# Side-chain swaps in a minibinder against a YbaK domain protein

The target was a YbaK/aminoacyl-tRNA synthetase-associated domain-containing protein: MENLQALLKETNVPFELINHDIEIRTAQEGAAYFKINVGQTAPTLILKTDKGFFALIMSGDRAHVDLDEVARILGCKKVKLAGAREVEKVTGCTVGSVSMVGHNLPCIIDKRLFQYSNIYGGSGKATCTLKINPNALGKLNKIVATLE

The starting minibinder had 71 residues: MTIREVFEAFVREPFRQLREYLNQLEELHRRGELTDEDLEDFVDVVKEMMGFSNEEARALKEALKKAIKEQ

Folding the sequences together gives this model.
């Protein structure tokens, strides 16, 4: 991710980039650190498909992502999670730290995230978390579908 | 040992993204569609996300290969 703060400021949406000295390694650690519901955590997965790469921003309380359902939603024949080298090449982020915004990929958003006024997700750095209203994501990303 | 049991012996309470990669590996195996490349990709993701050494990644890979053959 090049200049995430500049992107967020240009879009004029409320956001907070929260720096923390430790890497958050688990969903429970993230929720405990921020004192939030685990469902407010919003990891971003990069999907490799026959129609290119997509970003999926999912709620931390979703038990499983049904990739066959995602394929049907996108009109793709096959959907897989992108490997570590592909994630870095496509996004400039390491796998596990992918930013919620600024990747310039078509985006799928987990519907569960909209129940919260703020969600907490990746910024491109494991020691920095992006806090943002999920409704602002449509101004920052090209949203092509929602995950039910 | 199952794939999940092997993984959990190496990784305690992983990030949500890593759990989704595990789910994918298990599903590919269940369908009989898991390739050597899929296994290598999974191990590489674990190595990157957990900061494993080459030795730790190799050990995980070998344990997973054994679990996959036993299924």
């Amino acid at each position: 991710m090049e200049n995430l703060q500049a992107l967020l400021k240009e879009t004029n949406v409320p956001f907070e980039l929260i720096n923390h000295d430790i890497e958050i390694r688990t969903a429970q650690e993230g929720a405990a650190y921020f004192k939030i519901n685990v469902g407010q955590t919003a990891p971003t997965l990069i999907l490799k498909t026959d129609k290119g790469f997509f970003a999926l921003i999912m709620s931390g309380d979703r038990a499983h992502v049904d990739l066959d359902e995602v394929a049907r939603i996108l009109g793709c024949k096959k959907v897989k999670l992108a490997g570590a080298r592909e994630v870095e090449k496509v996004t400039g982020c390491t796998v596990g730290s992918v930013s919620m915004v600024g990747h310039n990929l078509p985006c799928i958003i987990d519907k569960r995230l909209f129940q919260y006024s703020n969600i907490y997700g990746g910024s491109g750095k494991a020691t920095c978390t992006l806090k943002i209203n999920p409704n602002a994501l449509g101004k920052l990303n090209k949203i092509v579908a929602t995950l039910e | 040992m199952t794939i999940r049991e092997v993984f959990e012996a190496f990784v305690r309470e992983p990030f949500r993204q890593l759990r989704e990669y595990l789910n994918q590996l298990e599903e590919l195996h269940r369908r009989g569609e898991l390739t050597d490349e899929d296994l290598e990709d999974f191990v590489d993701v674990v190595k990157e996300m957990m900061g494993f050494s080459n030795e730790e990644a190799r050990a995980l890979k070998e344990a997973l290969k054994k679990a996959i053959k036993e299924q």

The site centred on the target's strand residues Leu45 and Leu81, with Lys80 and Asp68 offering charges. Around them lay the target loops carrying Thr26, Met58 to Val65, Ala82 and Val95. The structures and binding effects below may be plausible, but all were computed rather than measured.

## Trial 1: E20V

Glu20, in the binder's second helix, lay against target Leu45 and Val65 and hydrogen-bonded to the Val65 backbone. In the predictions, the E20V variant looked like a better binder than the start, and it became the running best.

Valine gave up that bond, kept both nonpolar neighbours and added target Ala63 and Leu81. This greasy patch probably suited a compact hydrophobe better than a carboxylate, which is costly to strip of water.

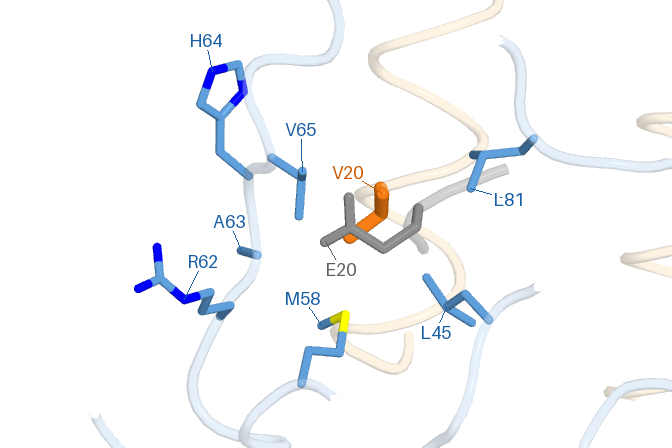
E20V, with the old side chain gray, the new one orange, and target residues including Leu45, Val65 and Leu81 blue. In every panel, a dashed line is a polar contact in that particular model; only those that persist from model to model count as bonds in the text.

## Trial 2: E48I

Glu48, in the binder's third helix, formed a salt bridge with target Arg25 and touched Thr94 and Val95. E48I yielded a binder predicted to grip the target more firmly than the running best, and it was kept.

Isoleucine touched only target Val95. A good nonpolar match there was apparently worth more than the salt bridge.

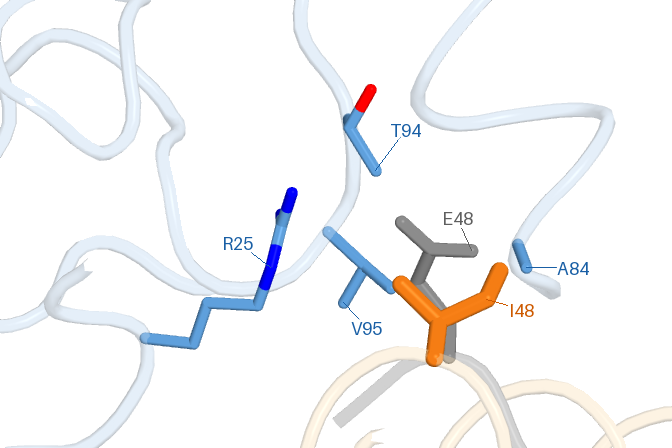
E48I beside target Arg25, Thr94 and Val95.

## Trial 3: R16A

Arg16, in the binder's second helix, ran along target Gly60 to Ala63 and paired with Asp61. Relative to the running best, R16A strengthened the modelled association and was carried forward.

Alanine met only target Gly60, but binder Gln17 gained contact with target Leu45, and binder Tyr21 bonded to the target's Ala82 backbone. Removing a long, flexible side chain may have let the helix settle better.

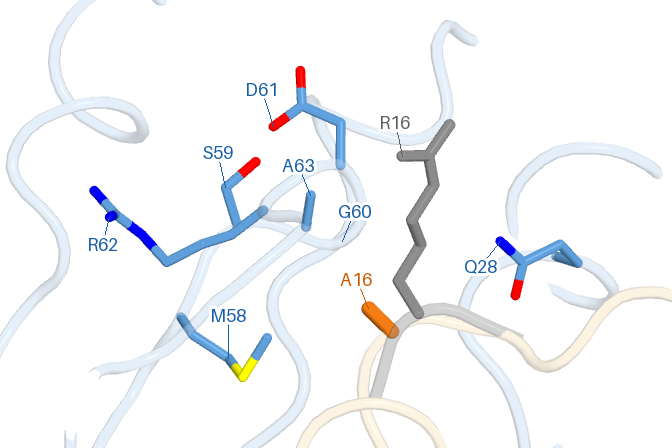
R16A beside the target loop from Met58 to Ala63.

## Trial 4: F15D

The binder's loop residue Phe15 rested on target Thr26 and Gln28. The F15D mutant was expected to bind more avidly than the running best, and it took over that role.

Aspartate touched target Thr26 and Ala27 and hydrogen-bonded to the Ala27 backbone. Backbone NH groups at the start of a helix often lack partners, so this spot plausibly suited a small acceptor better than a bulky ring.

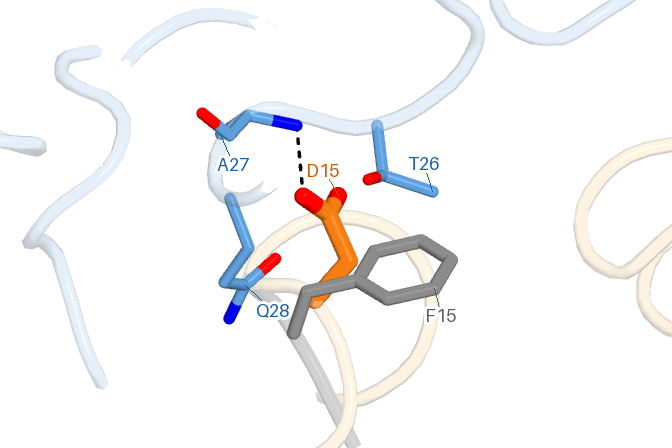
F15D with target Thr26, Ala27 and Gln28.

## Trial 5: R31Y

Arg31, in the binder's second helix, made a salt bridge with target Asp68. In mutant R31Y, predicted binding was preserved, and the running best stayed as it was.

Tyrosine found no lasting partner on the target. The bridge probably contributed little, as is common for ion pairs exposed to water.

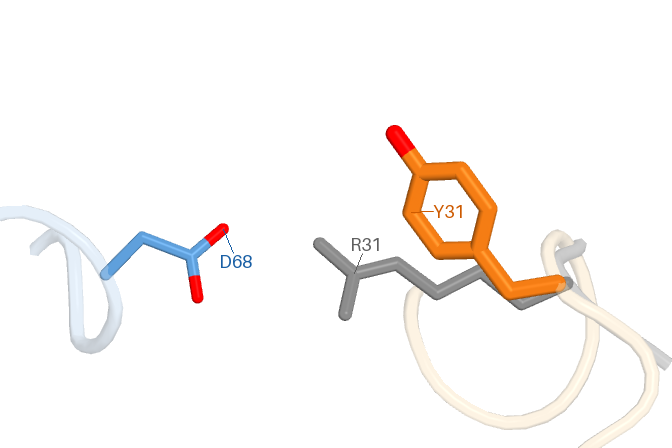
R31Y near target Asp68.

## Trial 6: Q17E

Gln17, in the binder's second helix, sat against target Pro43 and Leu45. As modelled, the Q17E variant looked like neither a better nor a worse binder than the running best, and it was set aside.

Glutamate kept both contacts, although binder Tyr21 lost its bond to target Ala82. The nearly identical shape may have mattered more than the new charge.

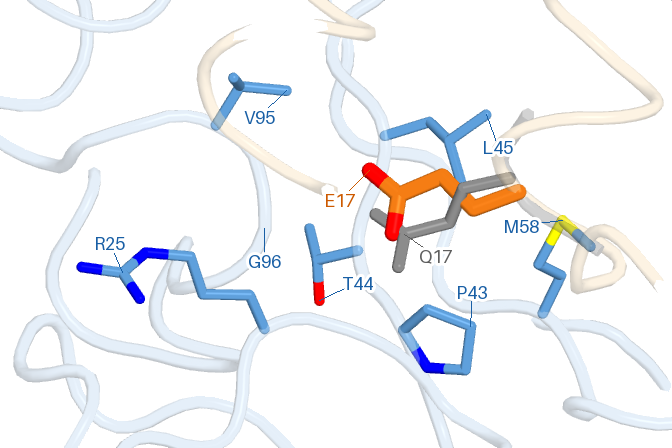
Q17E among target residues including Pro43 and Leu45.

## Trial 7: R31N

This swap replaced binder Arg31, the partner of target Asp68, with a short amide. R31N yielded a binder computed to grip just as firmly as the running best, so arginine stayed.

Asparagine made no stable target contact. Two unlike replacements had now removed the salt bridge without penalty, suggesting it was dispensable.

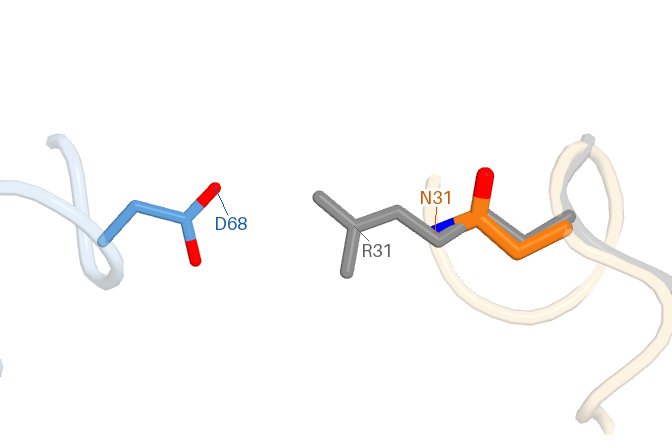
R31N near target Asp68.

## Trial 8: D41E

Asp41, in the binder's third helix, touched target Gly83. Relative to the running best, D41E did not alter the predicted association and was not adopted.

The longer acid kept that contact and reached target Lys80 for a salt bridge. The cost of desolvating and ordering two flexible chains may have cancelled the attraction.

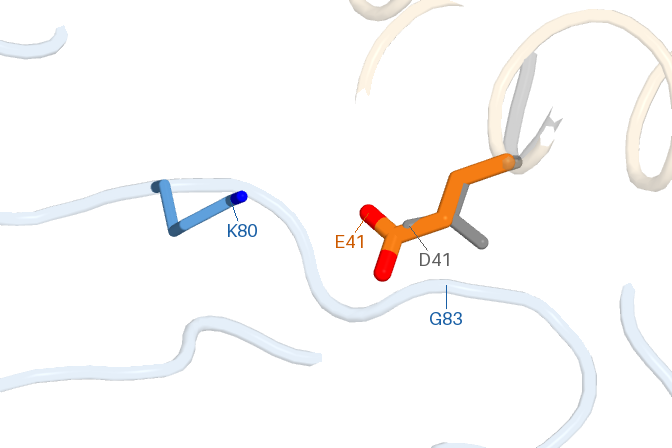
D41E with target Lys80 and Gly83.

## Trial 9: P14T

The binder's loop residue Pro14 only grazed target Gln28. The P14T mutant was expected to bind much as the running best did, and proline remained.

Threonine likewise just brushed target Gln28. The position was probably too peripheral for the swap to matter.

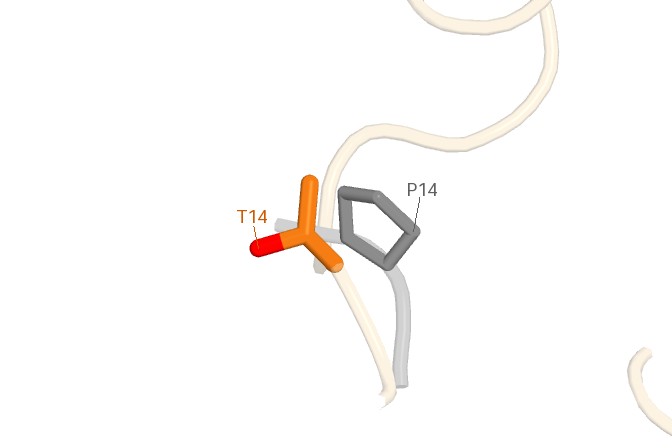
P14T, with no target residue close enough to draw.

## Trial 10: D15Y

Binder Asp15 contacted target Thr26 and Ala27 and bonded to the latter's backbone. In mutant D15Y, predicted binding was diminished against the running best, so the swap was dropped.

Tyrosine lost those interactions and leaned on target Gln28 instead. Together with the earlier phenylalanine, this suggested that a large aromatic ring fitted poorly at the start of the target helix.

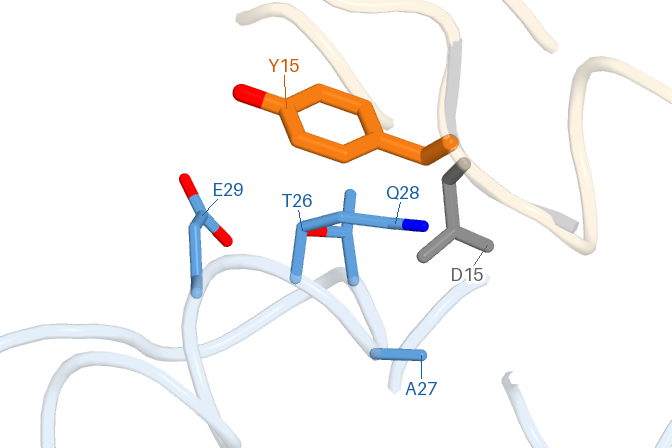
D15Y beside target Thr26 to Glu29.

## Trial 11: Q24F

Gln24, in the binder's second helix, touched target Leu67 and Leu81 and hydrogen-bonded to the Leu81 backbone. The Q24F variant looked level with the running best in predicted binding and was not kept.

The ring lost the bond but spread across target Leu47, Val65, Leu67, Val79, Lys80 and Leu81, while binder Val20 lost touch with target Leu81. The broader nonpolar contact may only have repaid those losses.

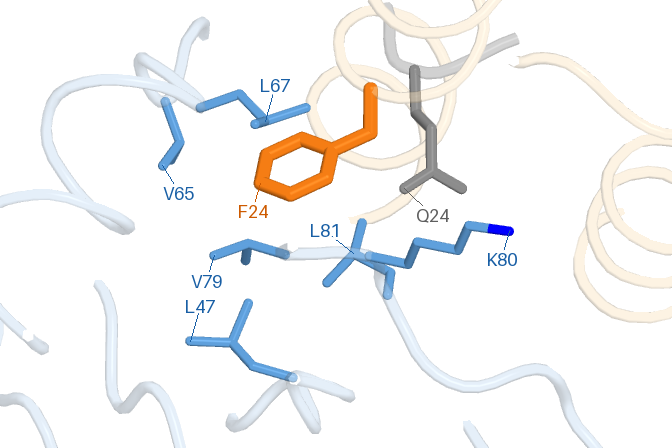
Q24F among target Leu47, Val65, Leu67, Val79, Lys80 and Leu81.

## Trial 12: E13M

Glu13, in the binder's loop, made only glancing contact with target Gln28. E13M yielded a binder predicted to hold on just as firmly as the running best, which stood unchanged.

Methionine had no persistent target contact, so its nonpolar surface presumably had nothing to bury against.

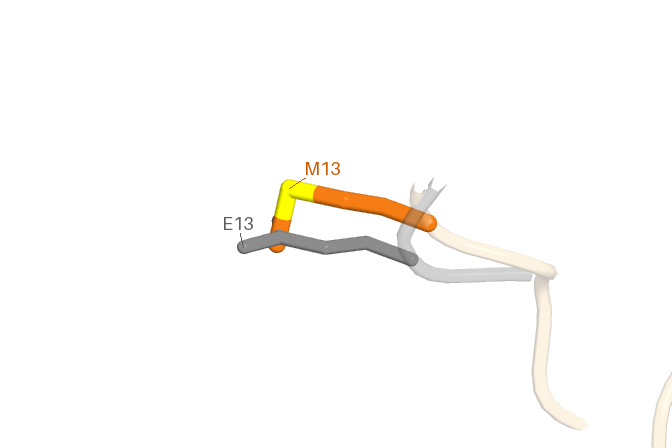
E13M, with no target residue near enough to show.

## Trial 13: Q24V

Here valine replaced binder Gln24, which lay against target Leu67 and Leu81 and bonded to the Leu81 backbone. Relative to the running best, Q24V weakened the computed association and was discarded.

Valine still touched both leucines but could not make the bond. Binder Val20 also lost target Leu81, and binder Met49 lost target Val95 and Gly96. Unlike phenylalanine, valine was probably too small to compensate.

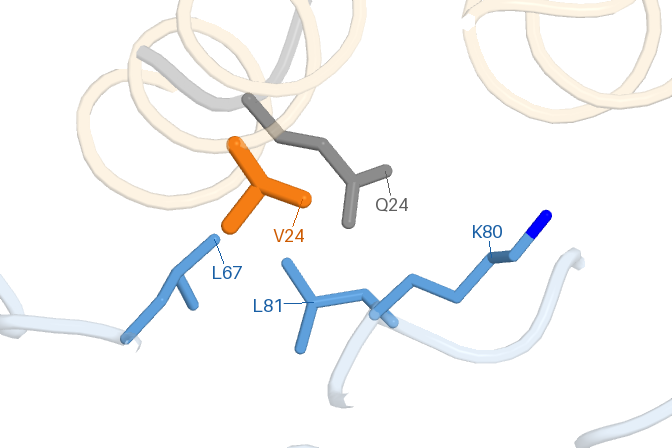
Q24V with target Leu67, Lys80 and Leu81.

## Trial 14: Y21I

Tyr21, in the binder's second helix, rested on target Leu81 and hydrogen-bonded to the Ala82 backbone. The Y21I mutant was expected to bind less avidly than the running best, so tyrosine stayed.

Isoleucine kept the leucine contact but lost the bond, and binder Val20 again slipped off target Leu81. Since Q17E had lost the same bond without penalty, the ring's shape and reach probably mattered too.

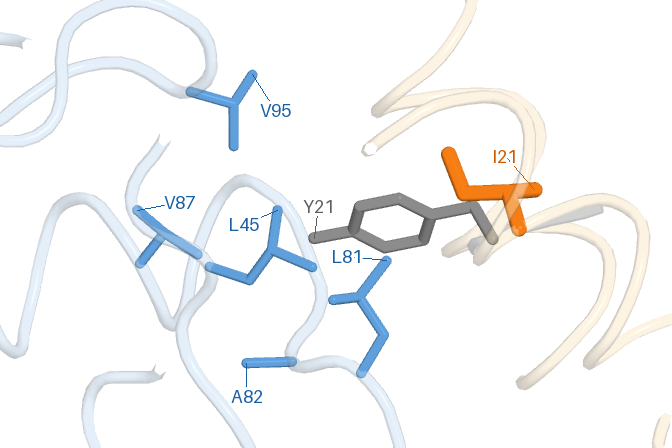
Y21I among target residues including Leu81, Ala82 and Val95.

## Trial 15: Q24E

This swap put an acid in place of binder Gln24, with its contacts to target Leu67 and Leu81 and its backbone hydrogen bond. In mutant Q24E, modelled binding was preserved, and the running best was retained.

Glutamate kept all of these and also touched target Lys80. A side-chain oxygen able to reach the target's Leu81 backbone seemed to serve equally well, charged or neutral.

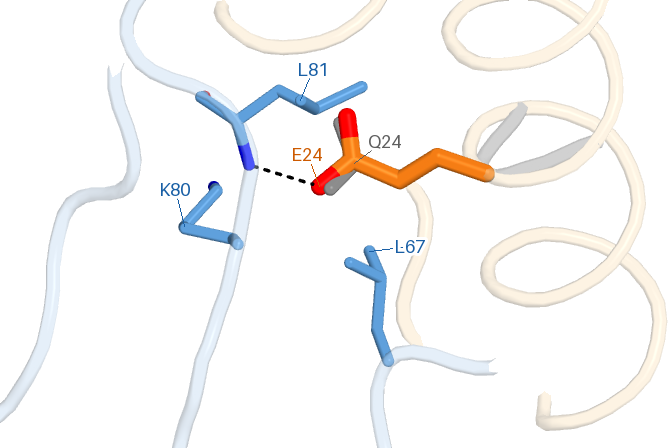
Q24E with target Leu67, Lys80 and Leu81.

## Trial 16: D15P

Proline replaced binder Asp15, which met target Thr26 and bonded to the Ala27 backbone. In the predictions, the D15P variant looked no better or worse than the running best, and aspartate remained.

Proline touched only target Thr26, but binder Gln17 picked up a bond to the target's Ala27 backbone. That substitute, or the compact ring stiffening the loop, may explain why proline was tolerated where aromatics fared worse.

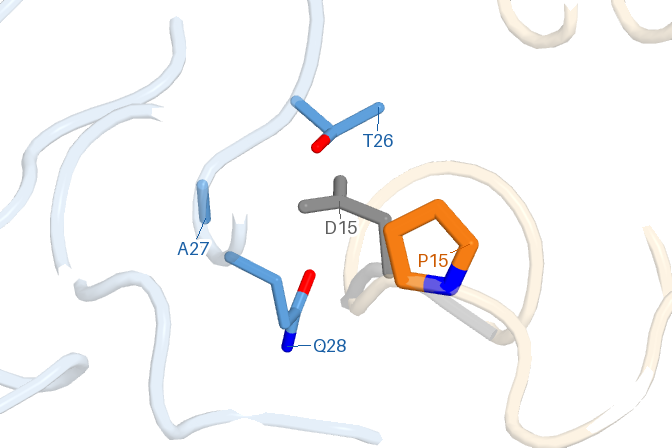
D15P with target Thr26, Ala27 and Gln28.

## Trial 17: Q17Y

Binder Gln17 lay against target Pro43 and Leu45. Q17Y yielded a binder predicted to grip less firmly than the running best, and it was rejected.

Tyrosine kept target Leu45 and traded Pro43 for Val95. Binder Tyr21 lost its bond to target Ala82, and binder Gln24 lost its packing against target Leu81. Given that glutamate was tolerated, the likely problem was bulk disturbing the helix's fit.

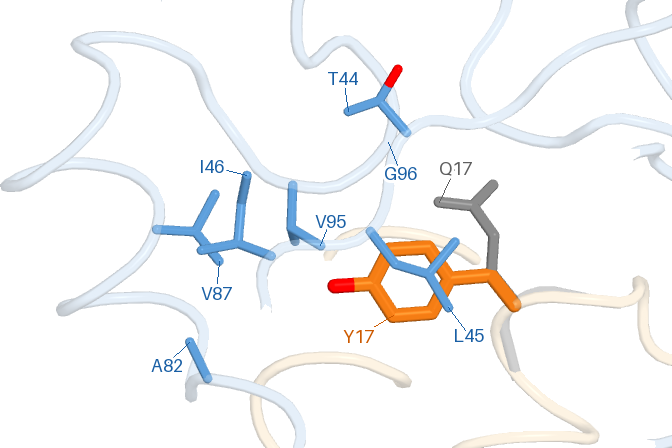
Q17Y among target residues including Leu45, Ala82 and Val95.

## The overall best design

The best design combined E20V, E48I, R16A and F15D, and its predicted binding was far better than that of the start.

Its sequence was: MTIREVFEAFVREPDAQLRVYLNQLEELHRRGELTDEDLEDFVDVVKIMMGFSNEEARALKEALKKAIKEQ

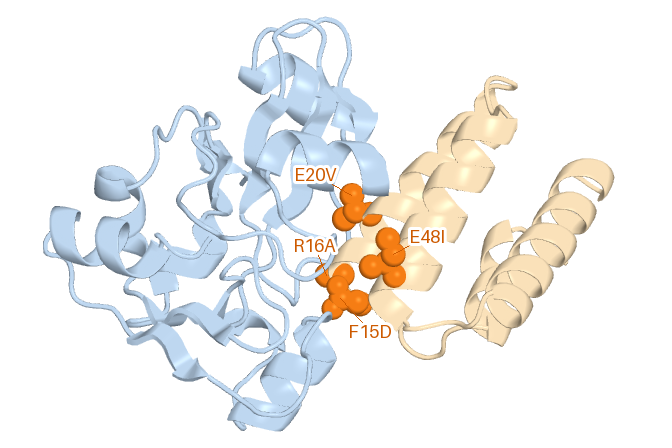
The whole final complex, with the target pale blue, the binder pale orange and the side chains changed by F15D, R16A, E20V and E48I as orange spheres.

## What this target wants from a binder

The predictions favored a nonpolar core, with valine at binder position 20 against target Leu45, Val65 and Leu81, and isoleucine at 48 against target Val95. Both beat glutamate. Beside target Gly60, they preferred a small alanine at binder position 16 to arginine.

Around that core, they favored binder side chains that reached the target's backbone: Asp15 to target Ala27, Tyr21 to target Ala82, and Gln24 or Glu24 to target Leu81. Proline at 15 and phenylalanine at 24 did as well, apparently through compensating contacts. Binder position 17 suited glutamine or glutamate.

The choices to avoid, by these predictions, were aromatics at binder position 15, tyrosine at 17, and the shorter branched isoleucine at 21 or valine at 24. Swaps at binder positions 13, 14, 31 and 41 made little difference, even when they added or removed a salt bridge.